# Shaping a helical minibinder against CheW

CheW is a bacterial chemotaxis protein that couples chemoreceptors to the kinase CheA. The site here is a largely hydrophobic patch of strands, flanked by a short helix and loops.

Target sequence: MQYLTFHLAGEEYAIGILQVKEIIEYDALTKVPMTPPWIRGVLNLRGSVVPVIDLAVKFGQPESPVGKRTCIVIVGVDLGGERTVMGVVADAVSQVMELPPEEITAPPAFGTKIRTDFLKGMGKAGKKFVLILDTDRVLSADELQVVASLQETTEPNRRPGADVSTQNREQGR

Starting binder, 74 residues: RSMLEKQMKNFEKHAKGFSPEIKKEYKDFNDYIKKKLDELEDDDDDDEEEFKLFIKLLKFLIYMLKRQKEEQNQ

Backbone model:
């Protein structure tokens, strides 16, 4: 089984490569008002609106700082029986590696600060461990609804900008 | 050496299992990467360009692995 590993908030995570759709450099995201703090924003990926998730915030940590190595990993997720994509912020991508099943153990049952139901397991990568994410379990059903609503209702022409200003001047009082 | 050269070296064992067509693409991409690394100067701005090149490498490796998996499923 092959994995992409990346760093986030001092930990190293892994996602199975079959779930990885793309890796893009971090660029300014469109912030959507009234979204939970773990929604970093949205981006346009080849005409589609893709919500971008900050897992550090989801896990109760400060918002990930943007550095020169910050990336967005685009992953496939199952959303109510439909396949869609979301972005995950990474402080840096690290490597593509194989983890044989015998190198994967169950998530820790105790002593961890993160919810172990978000993990498929732990992999041994040399002398260190990586946390194998289950991308289908990281978000709850309610949180997936927030992601779905962003993809259904967010349009570029709704932004406060020239178009909004023009519409306001044209609105009768 | 760089993280990029390390990844290429560590992946080489897996690349031996590629079909001839995939091996040629892999070799051509490795040659491209080495050329781009040689074009980078001993200048601090090259760290950002090297990381951009590293992202391209990882995306390419993921593409190659998925393509191999599709071949094995036929």
């Amino acid at each position: 089984m092959q994995y992409l590993t990346f760093h986030l908030a001092g930990e190293e995570y892994a996602i199975g490569i079959l779930q990885v759709k793309e890796i893009i450099e971090y660029d300014a995201l469109t912030k959507v008002p009234m979204t939970p703090p773990w929604i970093r924003g949205v981006l346009n990926l080849r005409g589609s609106v893709v919500p971008v998730i900050d897992l550090a915030v989801k896990f109760g940590q400060p918002e990930s700082p943007v550095g020169k190595r910050t990336c967005i990993v685009i992953v496939g997720v199952d959303l109510g029986g439909e396949r869609t994509v979301m972005g995950v912020v990474a402080d840096a991508v690290s490597q593509v590696m194989e983890l044989p099943p015998e190198e994967i153990t169950a998530p820790p049952a105790f002593g961890t600060k993160i919810r172990t139901d978000f993990l498929k397991g732990m992999g041994k990568a040399g002398k260190k461990f990586v946390l194998i994410l289950d991308t289908d379990r990281v978000l709850s059903a309610d949180e997936l609804q927030v992601v779905a609503s962003l993809q259904e209702t967010t349009e570029p022409n709704r932004r406060p900008g020239a178009d909004v200003s023009t519409q306001n001047r044209e609105q009768g009082r | 050496r760089s993280m990029l050269e390390k990844q290429m070296k560590n992946f080489e064992k897996h690349a031996k299992g590629f079909s001839p067509e995939i091996k040629k693409e892999y070799k051509d991409f490795n040659d491209y990467i080495k050329k781009k690394l040689d074009e980078l100067e001993d200048d601090d701005d090259d760290d950002e360009e090297e990381f951009k090149l590293f992202i391209k490498l990882l995306k390419f490796l993921i593409y190659m692995l998925k393509r191999q998996k599709e071949e094995q499923n036929q």

The structures are models, and every binding effect is predicted from them rather than measured.

The binder lays helix 3 across the site. Its Phe51 sits at one end, by target Arg69; its Ile55, Leu58 and Ile62 cover target Ile23, Val93 and Val96; and its Leu65, Lys66 and Lys69 reach target Ile17 and Leu18. From helix 1, binder Gln7 hydrogen-bonds to the backbone of target Val96. Each mutant is built on and compared with the incumbent, the best design so far.

## The two ends of helix 3

F51Y is computed to be strongly unfavorable. Binder Phe51 rests against target Arg69, Cys71 and Val93. Tyrosine adds only a hydroxyl, yet the mutant cannot be placed reliably, so the cause is unclear.

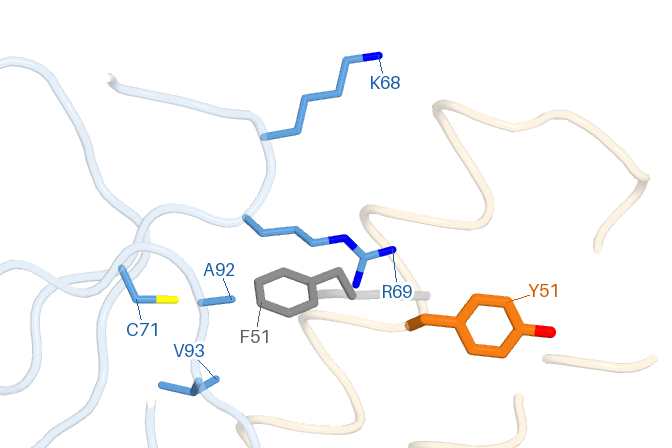
F51Y, overlaid on the earlier pose, near target Arg69, Cys71 and Val93, with the old side chain gray, the new one orange and target residues blue. Each close-up shows one of several predicted models, with close polar atoms joined by dashes; the description keeps to bonds found in a majority of the models.

At the other end, K66R is also computed to be highly unfavorable. Binder Lys66 touches target Leu18 and hydrogen-bonds to the Val20 backbone. Arginine bonds to the backbones of both, but brings its positive charge close to target Lys21. Repulsion may contribute, as may the loss of binder Ile62's contacts with target Leu4 and Val96.

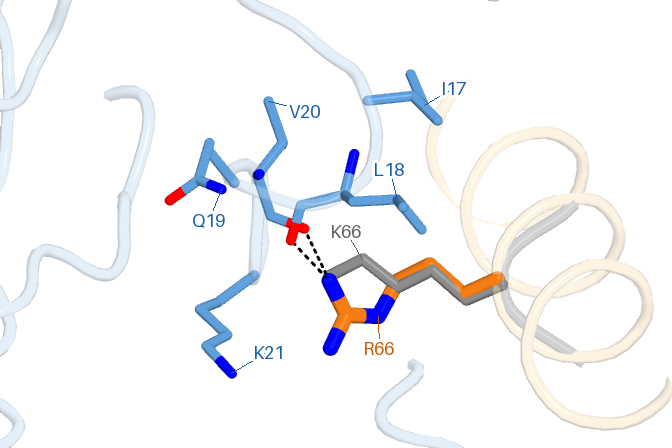
K66R beside target Leu18, Val20 and Lys21, with the old binder overlaid on the new pose.

For F51M, the computed effect is sharply unfavorable. No dependable pose emerges, though a flexible methionine may cover target Cys71 and Val93 less well than a flat ring.

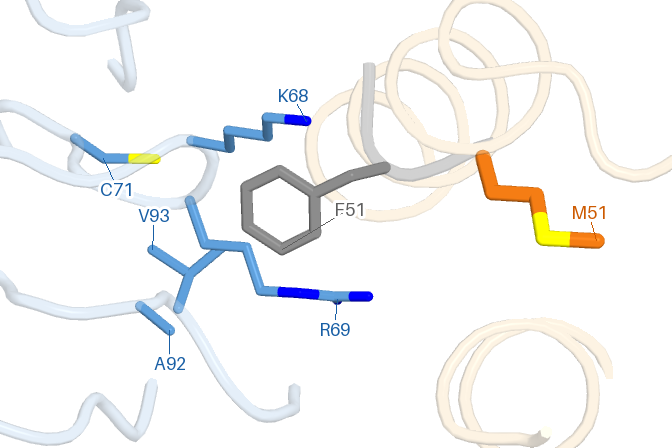
F51M, overlaid on the earlier pose, near target Arg69, Cys71 and Val93.

L65V is computed to be very unfavorable. Like leucine, the valine touches target Gln2 and Ile17, while binder Ile62 trades target Leu4 and Val96 for Ile23. Valine's shorter reach and lower helix propensity could matter, but the contacts alone do not explain so large a drop.

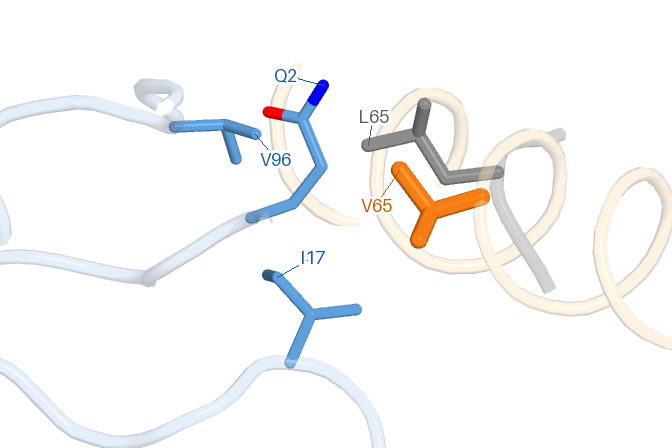
L65V with target Gln2, Ile17 and Val96.

## The middle of helix 3 and its edges

Together, E48M, F51Y, F54V and I62M are computed to be strongly unfavorable. Binder Tyr51 hydrogen-bonds to the backbones of target Arg69 and Val93, Met62 extends to target Val20 and Ile23, and Met48 stays against target Lys68. However, binder Val54 gives up the phenylalanine's hold on target Val93 and Ser94, the pose moves, and binder Gln7 loses its backbone bond. No single mutation can be blamed.

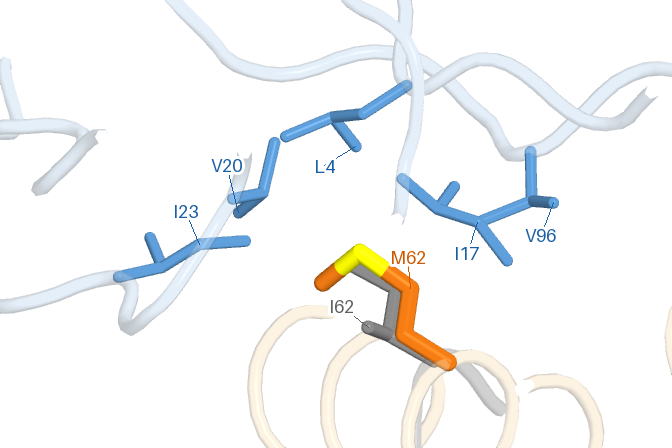
I62M among target Leu4, Ile17, Val20, Ile23 and Val96.

The set F54A, I55T, L58T and K69R is computed to be heavily unfavorable, and its placement is uncertain. The first three mutations shrink side chains that covered target Ile23, Val93 and Val96, and the threonines bring hydroxyls to a greasy surface. Lost hydrophobic burial is a plausible cause.

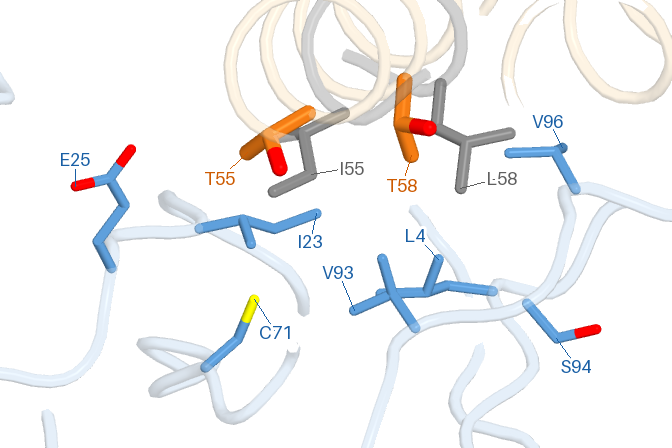
L58T and I55T with target Ile23, Cys71, Val93 and Val96.

K69H is computed to be plainly favorable and becomes the incumbent. Histidine lies against target Leu18, as lysine did, and a mostly neutral ring may suit that nonpolar neighbor better. Elsewhere, binder His14 gains a hydrogen bond to target Gln2, while binder Lys59 loses its bond to the target Ile23 backbone, so the benefit need not be local.

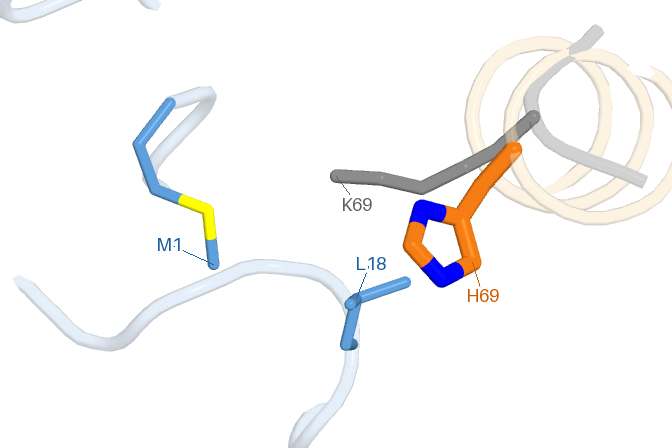
K69H next to target Met1 and Leu18.

With His69 carried forward, Q7A, F51Y, F54S and I62F are jointly computed to be very unfavorable. Alanine cannot make binder Gln7's backbone bond, serine removes the ring over target Ser94, and phenylalanine may crowd target Ile17 and Val96. With no trustworthy pose, these remain guesses.

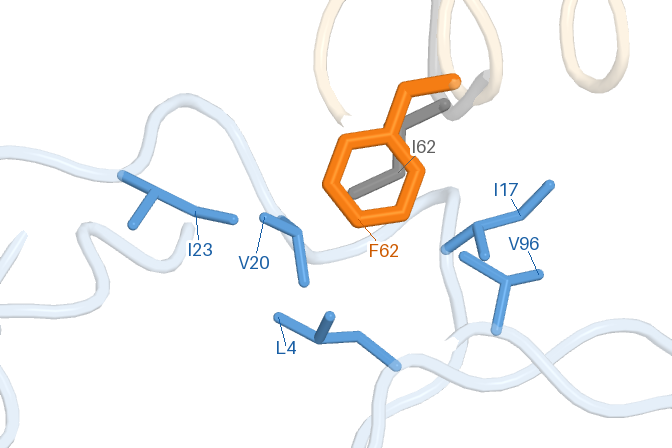
I62F with target Leu4, Ile17, Val20, Ile23 and Val96.

A strongly unfavorable effect is computed for F51L, F54Y, I62V and L65V combined. The mutant finds no convincing placement. Its side chains remain largely hydrophobic, but three shrink, including both that packed against target Ile17, which suggests that shape matters too.

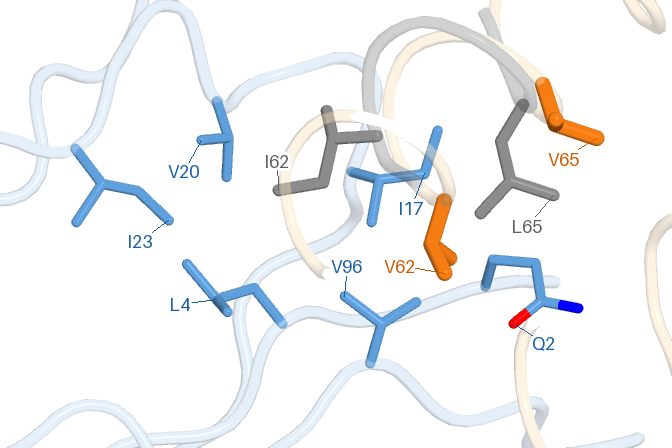
I62V and L65V, overlaid on the earlier pose, near target Gln2, Leu4, Ile17 and Val96.

## Helix 1 and the adjoining face of helix 3

The mutant carrying Q7F, F11L, I55L and L58F is computed to be severely unfavorable, with no reliable pose. It removes binder Gln7's hydrogen-bonding amide, alters position 11, which only grazed target Val96, and reshapes the packing on target Ile23 and Val93. These effects cannot be separated.

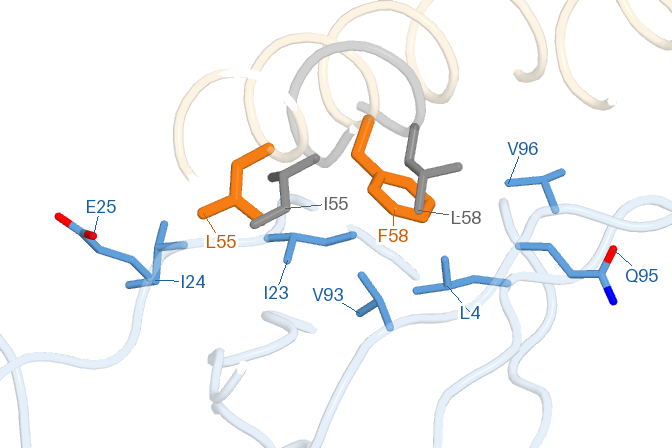
L58F and I55L with target Ile23, Val93, Gln95 and Val96.

F51Y alone, now alongside His69, is again computed to be strongly unfavorable. Phenylalanine still contacts target Arg69, Cys71 and Val93 in the incumbent, but the tyrosine mutant yields no firm pose to compare.

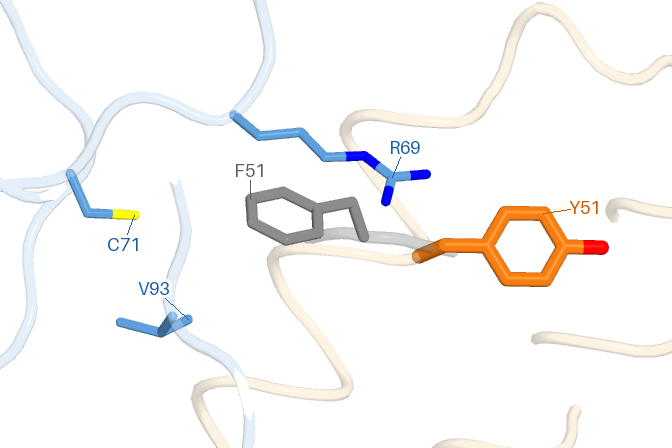
F51Y, overlaid on the earlier pose, beside target Arg69, Cys71 and Val93.

On helix 1, H14L is computed to be highly unfavorable. Leucine cannot keep the histidine's hydrogen bond to target Gln2, and only brushes that residue and target Glu98. Binder His69 bonds to Gln2 instead, apparently without compensating. This edge seems to prefer a polar partner.

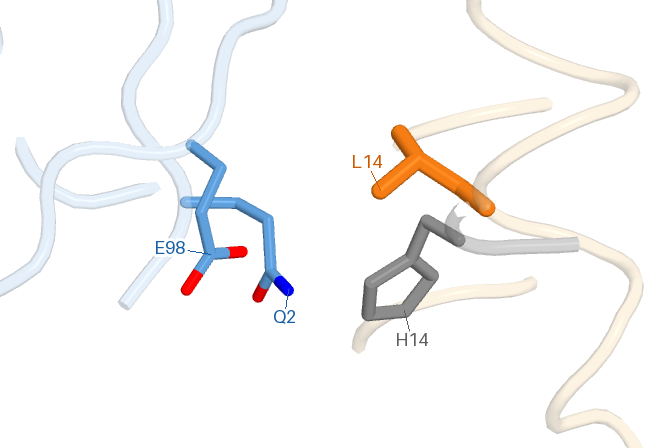
H14L between target Gln2 and Glu98.

## Around target Ile17 and along helix 3

K66H is computed to be clearly unfavorable. Histidine keeps the lysine's contact with target Leu18 and its bond to the Val20 backbone, and swaps packing on target Ile17 for a backbone bond. Binder Ile62 meanwhile leaves target Val96 for Ile23. The contacts offer no obvious reason for the decline.

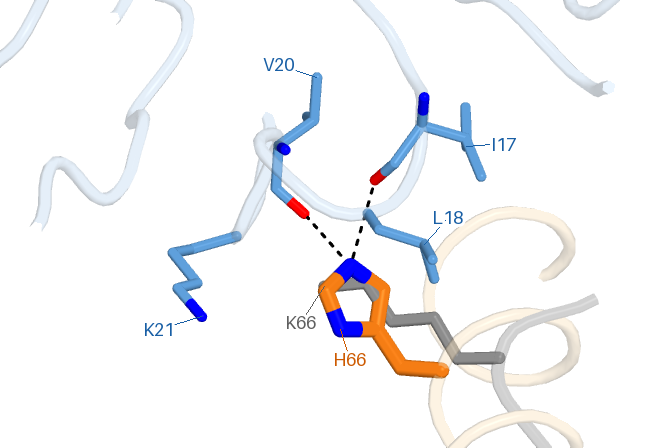
K66H with target Ile17, Leu18, Val20 and Lys21.

The computed effect of L65Y is very unfavorable. Tyrosine retains target Gln2 and Ile17 and reaches Val96, but binder His14 switches its bond from target Gln2 to Glu98, and binder Gln7 stops packing on Val96. The larger ring may disturb helix 1.

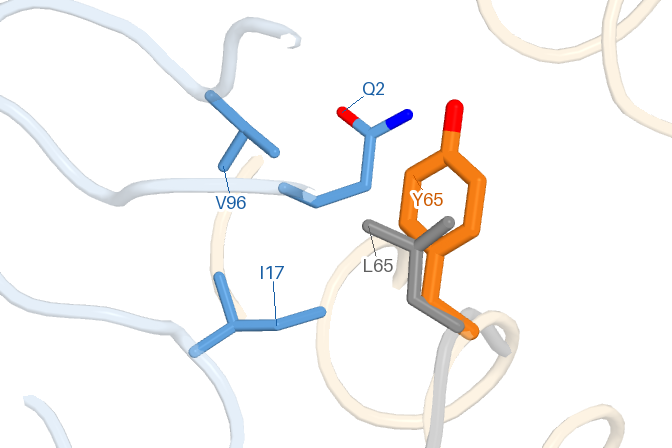
L65Y against target Gln2, Ile17 and Val96.

In combination, F51Y, K59R, M64L and K66H are computed to be distinctly favorable, and all four pass into the new incumbent. Binder Tyr51 hydrogen-bonds to the backbones of target Arg69 and Val93, and exchanges Cys71 for Ala92 as a packing partner. Binder Arg59 stays on target Ile23 and adds a salt bridge to Glu22. Binder His66 bonds to the target Ile17 and Val20 backbones, while position 64 makes no lasting contact before or after. Binder Leu58 and Ile62 also gain contact with target Ile23.

F51Y and K66H were each computed to be unfavorable alone, so context seems to matter. The salt bridge is an attractive explanation, but neither K59R nor M64L is tested separately.

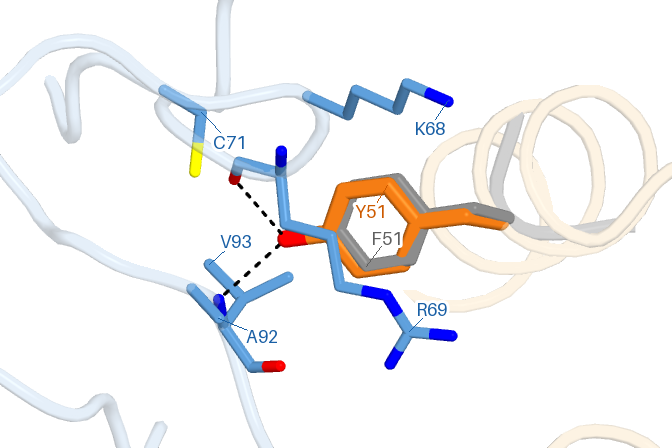
F51Y with target Arg69, Cys71, Ala92 and Val93.

## The rim at target Gln2 and Lys68

M3F, Q7N, E48D and L65K together are computed to be strongly unfavorable. Binder position 3 remains marginal, and the shorter Asn7 loses its bond to the target Val96 backbone, which binder Asn10 and His14 take up. Binder Asp48 forms a salt bridge with target Lys68. Binder Lys65 bonds to target Gln2 but leaves Ile17, and binder Tyr51 loses packing on target Ala92 and Val93. The new polar contacts apparently fail to offset these losses.

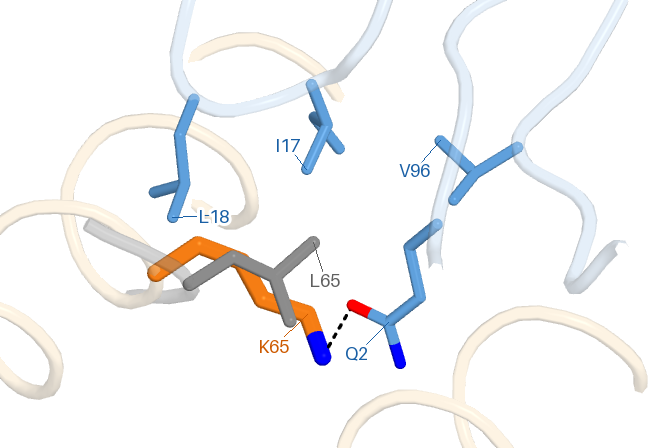
L65K with target Gln2, Ile17, Leu18 and Val96.

By itself, L65K is computed to be highly unfavorable too. Lysine bonds to target Gln2 and still touches Ile17, but binder His66 loses its bond to the Ile17 backbone, and packing thins at binder Tyr51 and Leu58. With smaller, larger and charged replacements all faring badly, leucine's particular fit seems important.

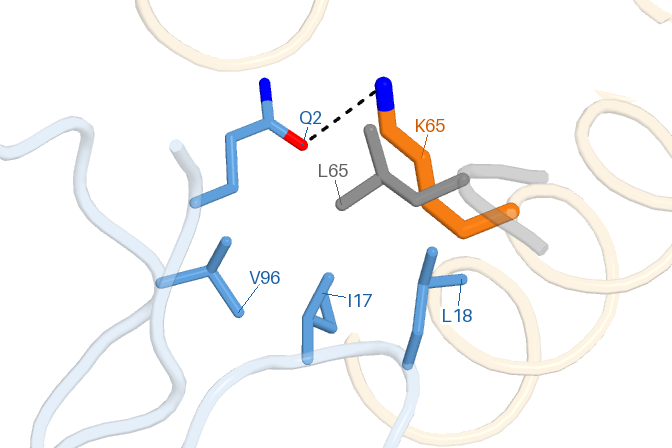
L65K beside target Gln2, Ile17 and Leu18.

E48D is computed to be essentially neutral, and the incumbent stays. Glutamate packs against target Lys68, whereas aspartate forms a salt bridge with it. At the rim, competition from water may leave such a pair worth little.

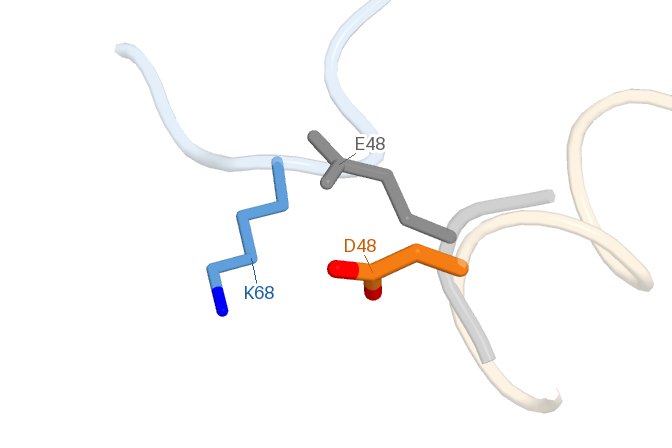
E48D facing target Lys68.

## What CheW wants from a binder

The best design carries F51Y, K59R, M64L, K66H and K69H. Its modelled interface is confident, and it is predicted to bind far better than the start.

Final sequence: RSMLEKQMKNFEKHAKGFSPEIKKEYKDFNDYIKKKLDELEDDDDDDEEEYKLFIKLLRFLIYLLHRQHEEQNQ

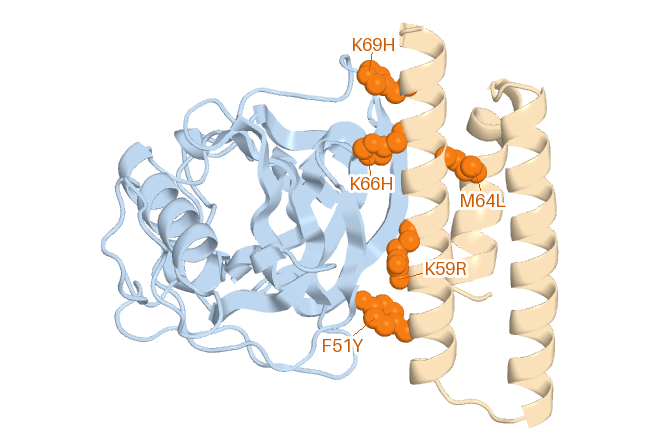
The final complex, with the target pale blue, the binder pale orange and side chains that differ from the start as orange spheres.

The predictions favor a well-fitted hydrophobic stripe on helix 3: binder Phe54, Ile55, Leu58, Ile62 and Leu65, running from target Val93 and Ser94 across Ile23 to Ile17. The evidence is direct for Leu65, while the others were changed only in groups.

Around that stripe, they favor binder Gln7 for the target Val96 backbone, His14 for target Gln2, and His69 against target Leu18. Binder Tyr51 and His66, which bond to target backbone, are favored only in the combination that includes Leu64 and Arg59, the partner of target Glu22. Either acidic residue serves at binder position 48.

The predictions argue against thinning the stripe, replacing binder Leu65, putting leucine at binder position 14, or bringing an arginine close to target Lys21. An added hydrogen bond or salt bridge does not guarantee a predicted gain, especially when nearby packing is lost.